# Side-chain replacements in a minibinder against a Fusarium protein

The target was the NACHT-NTPase and P-loop NTPases N-terminal domain-containing protein of the Fusarium solani species complex.

Target sequence, possibly a single domain of the protein: MGDPLSVAANAIGIISFGIRVCKGLIDYSEAIRGRHQDVDDGINEVQSLLAVFESLDRTITRLETESPENAKSLLKHLRPAEGKLQCLEKVLAEVGVPIDAPNSAKGKMKEAYRAAIYPMKKSKLDGARQNIQSLLGILTLALQTVNLPMP

Starting binder, 65 residues: GPLNLSPGEKAAAAREFARRFRAFVVDEDRRGESDDARIDRFIDSLVAEMERKGVDVDAVLAEIN

Computed backbone of the complex, before any changes:
Amino acid sequence: MGDPLSVAANAIGIISFGIRVCKGLIDYSEAIRGRHQDVDDGINEVQSLLAVFESLDRTITRLETESPENAKSLLKHLRPAEGKLQCLEKVLAEVGVPIDAPNSAKGKMKEAYRAAIYPMKKSKLDGARQNIQSLLGILTLALQTVNLPMP
Amino acid sequence: GPLNLSPGEKAAAAREFARRFRAFVVDEDRRGESDDARIDRFIDSLVAEMERKGVDVDAVLAEIN
Repeated sequence: MGDPLSVAANAIGIISFGIRVCKGLIDYSEAIRGRHQDVDDGINEVQSLLAVFESLDRTITRLETESPENAKSLLKHLRPAEGKLQCLEKVLAEVGVPIDAPNSAKGKMKEAYRAAIYPMKKSKLDGARQNIQSLLGILTLALQTVNLPMP
Repeated sequence: GPLNLSPGEKAAAAREFARRFRAFVVDEDRRGESDDARIDRFIDSLVAEMERKGVDVDAVLAEIN
């Protein structure tokens, strides 16, 4: 866990997981936005979080060989974020499968299901927004720790 | 069309499909944790029946909304 290759691999894994979770949340939020206007602020928050993870992805690629100490520091800050990402992934799973926006009857009915279940799952989605704000704080600190250009 | 339903019969079927859909959503909420396979099976079955009766999905969606 302490060698440079293991550190970089673990950091890349957490960052990649974050990107996947953010994209899933955006896809879900976009699919229900037409029926639930209150999701617009949540979409913006998740888009901001995705941008931070994408910046971290570029940074860890550079740090892998240039600064093992900074890669280790980055991983140390990413560890708390992993648990919060797992919570967000659970929320995403509880609100249903990712929505493909096809013109098919099946696709339209899946979209309608996502929109109809949203009010019944709203408290879980509101909790997810608190986790998103916490992640933004954690990851801003992680970026500052490794002296990265700010996005 | 598959069953040659009249326009009135198709409208009645669309309302019944919408009722089944709303009941399923309520049941899923009561169950708590979602099961993607169960949701897919329900939607596949509902869509297959719509096709068999010649009921347009947009007519069912209008009744749901």

The target site centred on a helical face presenting Met109, Ala112, Tyr113, Ala116, Ile117 and Met120, bordered by Lys106, Lys108, Lys110 and Lys121. Nearby lay Arg35, Ala93, Glu94 and a loop bearing Val97 and Pro98. The binder met this surface with three helices.

All structures and binding outcomes described here were computed, not measured. Each mutant was made from, and compared with, the best design so far.

## 1. V26W

Consider V26W, which was predicted to weaken binding greatly. Binder Val26, in helix 1, had only grazed target Met120, and the tryptophan mutant could not be placed reliably on the target. The position may have lacked room for an indole ring.

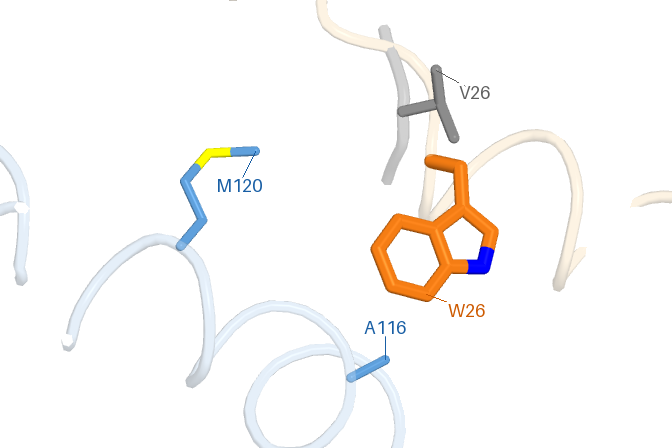
V26W beside target Ala116 and Met120, with the old side chain gray, the new one orange and target residues blue. Dashes in these pictures mark polar contacts in a single prediction; some don't hold up in repeat predictions, and the text doesn't count them.

## 2. N65D

N65D amounted to a predicted upgrade to binding and was carried forward. The binder's terminal Asn65 had hydrogen-bonded to target Arg35, whereas aspartate made only marginal contact; elsewhere, binder Ile39 gained packing against target Val97. Attraction between carboxylate and arginine may have helped, although the local contacts did not explain the gain.

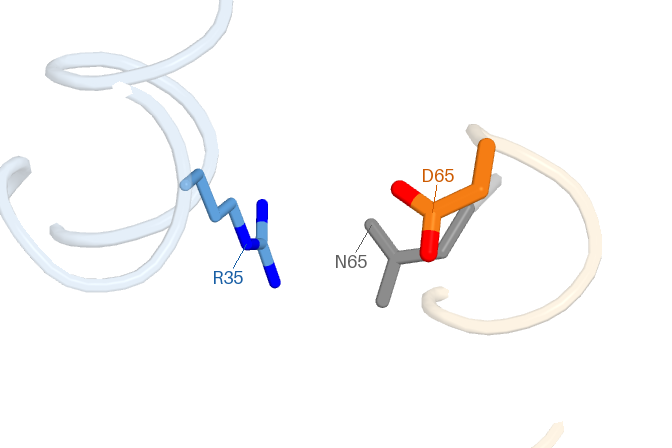
N65D beside target Arg35.

## 3. E28R/D29E

On evaluation, E28R/D29E was predicted to bind more weakly than the best design so far. In helix 1, Glu28 had rested against target Tyr113. Arginine hydrogen-bonded to that tyrosine and the target's Glu94 backbone, but approached target Lys121, where repulsion may have outweighed the new bonds. Glu29 preserved the aspartate's contacts with target Met120 and Lys121, while binder Val25 lost target Ile117.

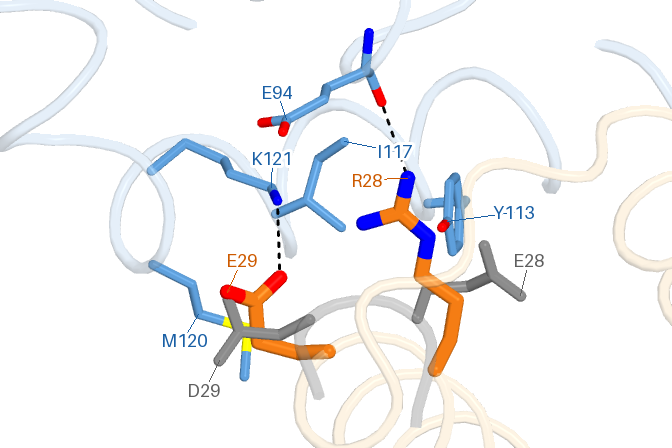
E28R/D29E with target Glu94, Tyr113, Met120 and Lys121.

## 4. V26W

With V26W, now alongside Asp65, the binder was expected to bind far less tightly. The valine's glancing contact with target Met120 again gave way to an uncertain binding mode, consistent with a limit on size here.

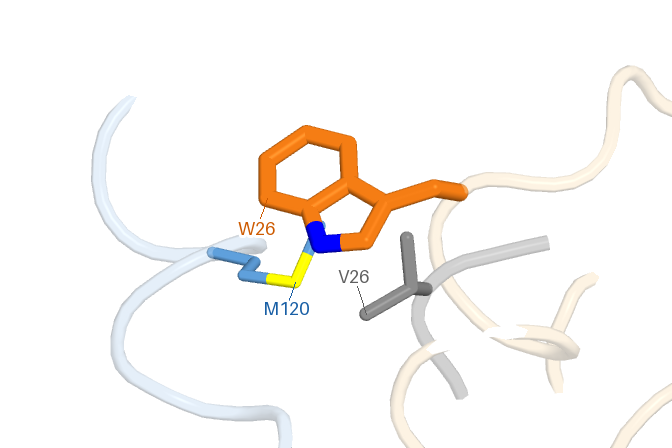
V26W next to target Met120.

## 5. V26T/S34W

Weaker binding was computed for V26T/S34W. Thr26 made no stable target contact. In the binder's loop, Trp34 gave up the serine's hydrogen bond to the target's Glu94 backbone and spread across Glu94, Val95, Tyr113, Ile117 and Lys121. Binder Val25, Asp29 and Ile39 each lost an interaction, suggesting that the ring displaced its neighbours, though neither replacement was tested alone.

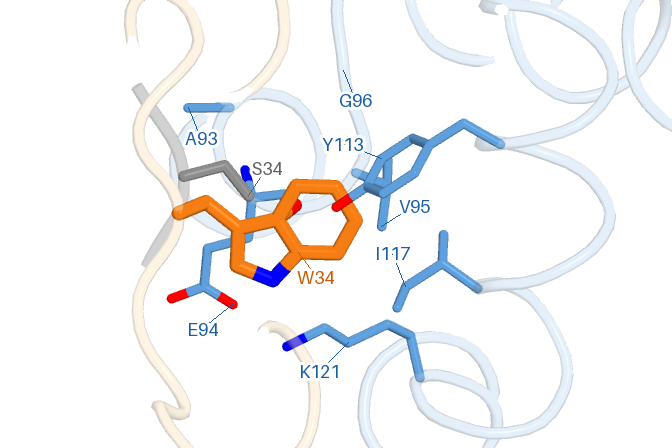
S34W among target Glu94, Val95, Tyr113, Ile117 and Lys121.

## 6. D44H/L46K

Consider D44H/L46K, which sharply worsened predicted binding. In helix 2, Asp44 had formed a salt bridge with target Lys106, and Leu46 had brushed target Met109. No dependable complex emerged. Either losing the acid or putting a charge at a hydrophobic position could have been responsible.

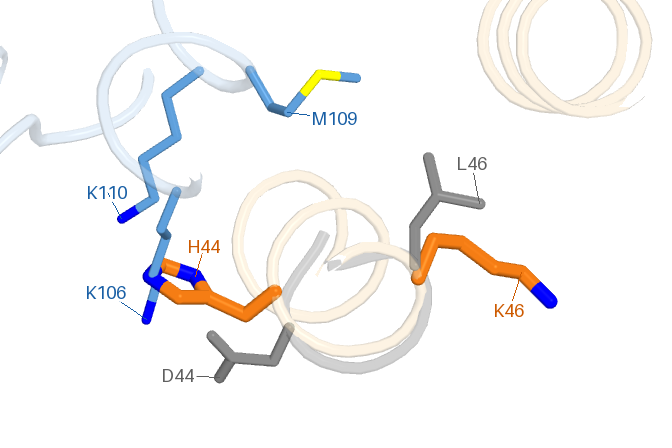
D44H/L46K laid onto the earlier design's pose, with target Lys106, Met109 and Lys110.

## 7. V47W/D58E

V47W/D58E represented a large downgrade in modelled binding. Binder Val47 had sat against target Ala105, while Asp58, in helix 3, had paired with target Lys108. The mutant's placement was uncertain. Because glutamate kept the charge, the bulky tryptophan seemed the likelier cause, but the two were not separated.

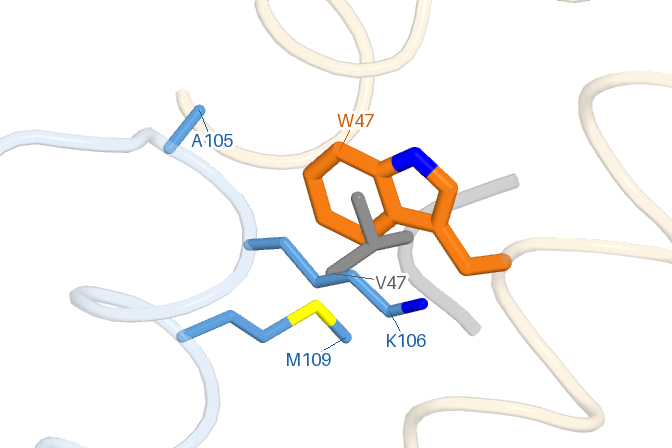
V47W near target Ala105, Lys106 and Met109.

## 8. V25Y/I43D

When evaluated, V25Y/I43D was predicted to bind far more weakly than the best design so far. Binder Val25 had nestled among target Tyr113, Ala116, Ile117 and Met120, and binder Ile43 against target Lys106, Met109 and Lys110. No reliable arrangement was found for the mutant. Tyrosine may have overfilled its space, and aspartate would be costly to bury, even near lysines.

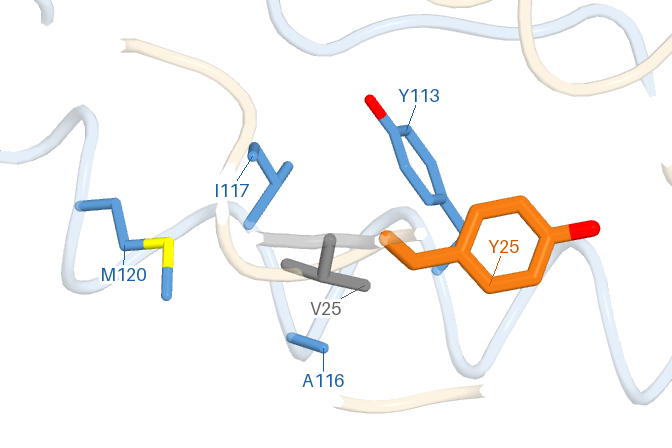
V25Y laid onto the earlier design's pose, with target Tyr113, Ala116, Ile117 and Met120.

## 9. E28K/S34N

With E28K/S34N, the binder was expected to bind less tightly. Lys28 stayed against target Tyr113, but binder Phe24 lost contact with that ring. Asn34 touched target Ala93 in place of the serine's packing and backbone hydrogen bond at Glu94. A positive charge at position 28 may again have been unfavourable, although either replacement could have contributed.

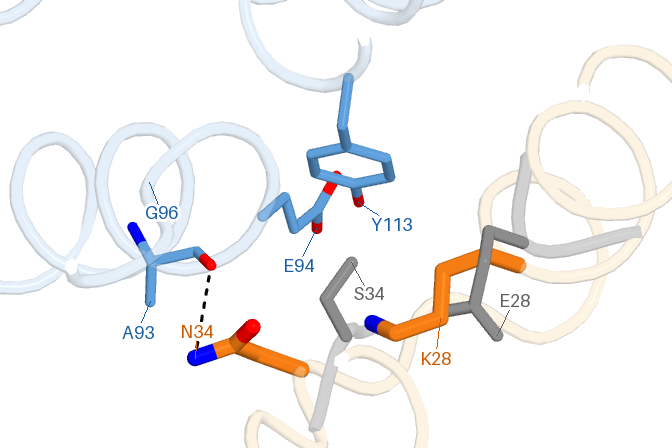
E28K/S34N with target Ala93, Glu94 and Tyr113.

## 10. S34A/D36H

Much tighter binding was computed for S34A/D36H, and both replacements joined N65D in the best design so far. Ala34 exchanged the serine's interactions with target Glu94 for packing against Ala93. In helix 2, Asp36 had contacted target Pro98; histidine lay against both Val97 and Pro98 and hydrogen-bonded to the Ala93 backbone. An imidazole offers a flat surface and a polar edge, which plausibly suited this mixture of nonpolar side chains and accessible backbone. The comparison did not apportion the gain.

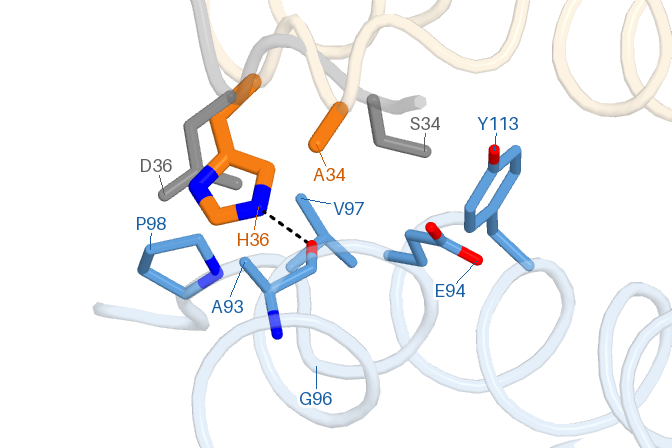
S34A/D36H with target Ala93, Glu94, Val97 and Pro98.

## 11. H36I

Consider H36I, which worsened predicted binding. Isoleucine retained the packing against target Val97 and Pro98, but its side chain could not hydrogen-bond to the Ala93 backbone. This single replacement suggested that the histidine's polar contact mattered in addition to its surface.

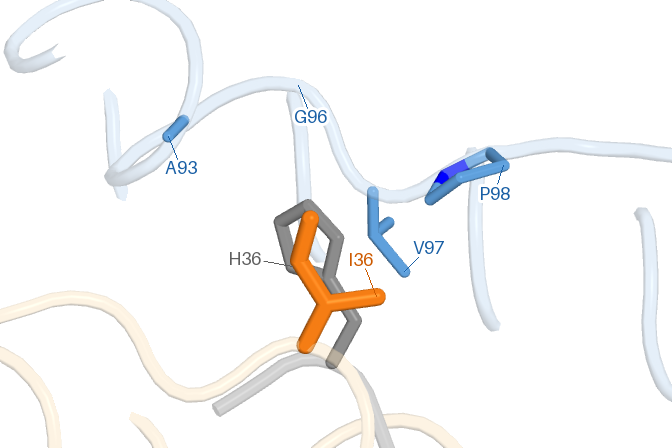
H36I beside target Ala93, Val97 and Pro98.

## 12. F21S

F21S was a downgrade to computed binding. Phe21, in helix 1, had covered target Met109, Ala112 and Tyr113, whereas serine scarcely reached Met109. Binder Ala34 and Leu61 also lost their respective contacts with target Ala93 and Met109, so the ring probably helped seat the wider interface.

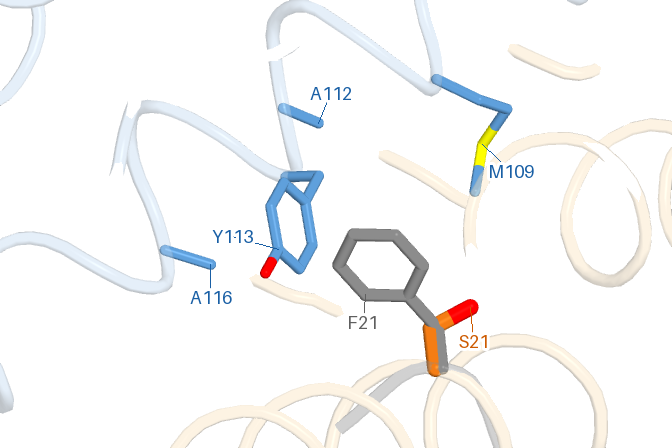
F21S facing target Met109, Ala112 and Tyr113.

## 13. D40Y

Evaluation of D40Y predicted far weaker binding than for the best design so far. Asp40, in helix 2, had touched target Lys106 and formed a salt bridge with Lys110. Tyrosine lay against target Val97 and Lys110 and hydrogen-bonded to the Pro98 backbone, while binder Val47 reached target Lys106. These additions apparently could not compensate for the lost charge pair.

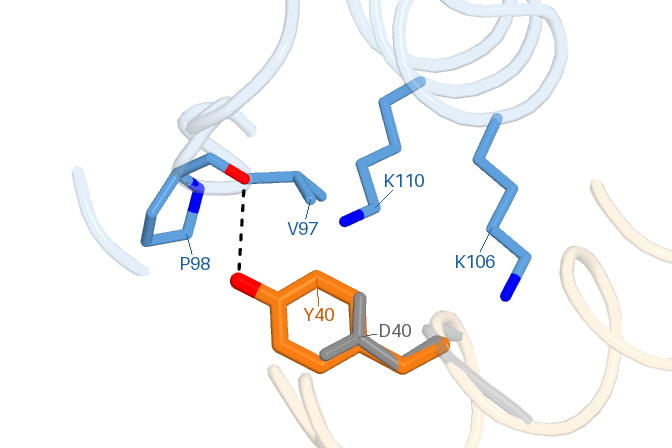
D40Y among target Val97, Pro98, Lys106 and Lys110.

## 14. D29H/D65N

With D29H/D65N, the binder was expected to bind about as tightly, and the pair was not retained. His29 stayed against target Met120 and replaced the salt bridge to Lys121 with packing and a hydrogen bond. Asp65, by now modelled in a salt bridge with target Arg35, became an asparagine that simply rested against it. Both changes may have been tolerated, or their effects may have cancelled.

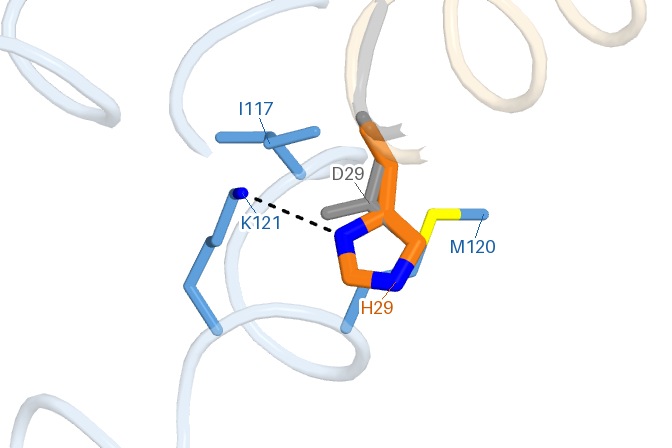
D29H near target Ile117, Met120 and Lys121.

## 15. I39T

Much weaker binding was computed for I39T. Ile39, in helix 2, had spanned target Val97 and Tyr113, while the smaller, more polar threonine reached only Tyr113. A hydrophobic bridge between the target's loop and helix therefore appeared important.

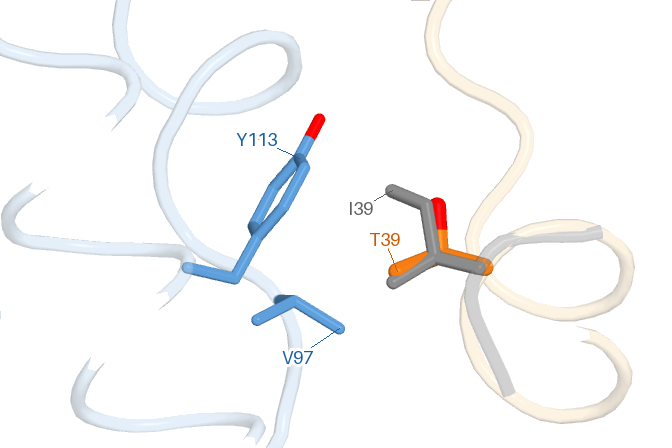
I39T with target Val97 and Tyr113.

## 16. A34R

Consider A34R, which greatly worsened modelled binding. Arginine kept the alanine's contact with target Ala93 and added Glu94, without forming a salt bridge. The contacts did not explain the loss; confining a long, charged side chain here may have been costly.

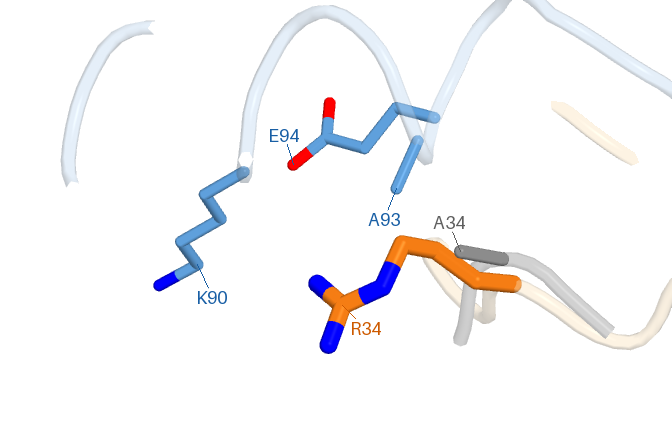
A34R beside target Lys90, Ala93 and Glu94.

## 17. A34L/L46F

A34L/L46F amounted to a predicted downgrade to binding. Leu34 touched target Ala93 as alanine had, and Phe46 turned the leucine's faint contact with target Met109 into packing. Binder Ile39, however, lost target Val97. Added bulk at either position may have shifted helix 2.

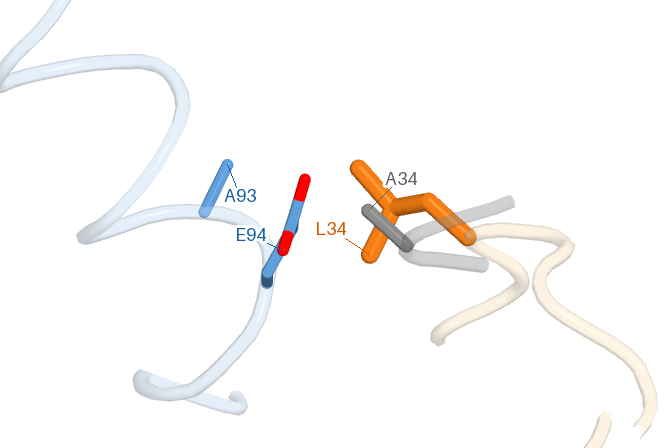
A34L next to target Ala93 and Glu94.

## The final design and the target's preferences

The best design overall was mutant 10, carrying S34A/D36H/N65D. It was predicted to bind far better than the starting design, with a confidently modelled interface.

Final sequence: GPLNLSPGEKAAAAREFARRFRAFVVDEDRRGEADHARIDRFIDSLVAEMERKGVDVDAVLAEID

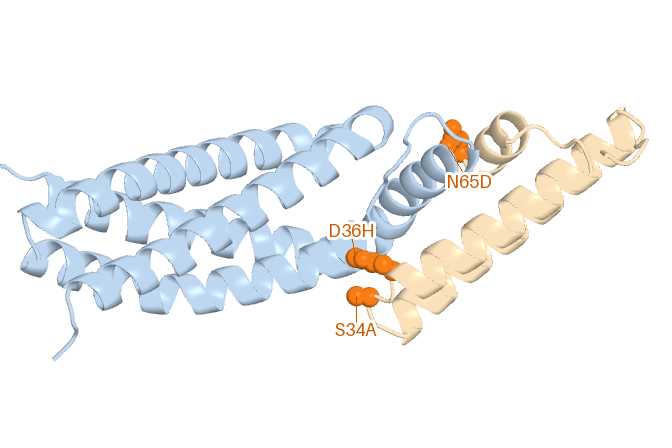
The final complex, with the target pale blue, the binder pale orange and the S34A/D36H/N65D side chains as orange spheres.

The predictions favoured a hydrophobic centre, with binder Phe21, Val25, Ile39 and Ile43 covering the target surface around Met109 and Tyr113. Single replacements supported a large nonpolar side chain at position 21 and one at 39 long enough to reach target Val97. Around this centre, binder Asp40, Asp44 and Asp58 paired with target lysines, with the clearest evidence for the acid at 40. Aspartate was favoured at 65, although it and Asp29 could be exchanged together with little predicted effect. Beside the target's loop, the preferred combination was a small Ala34 and a His36 able both to pack and to hydrogen-bond.

The predictions disfavoured tryptophan at binder position 26, arginine at 34, tyrosine at 40 and small polar residues in the hydrophobic centre. Paired replacements argued more tentatively against bulk at 25, 34 and 47, positive charge at 28 and 46, and an acid at 43. Additional contacts did not in themselves improve predicted binding, especially when established ones were lost.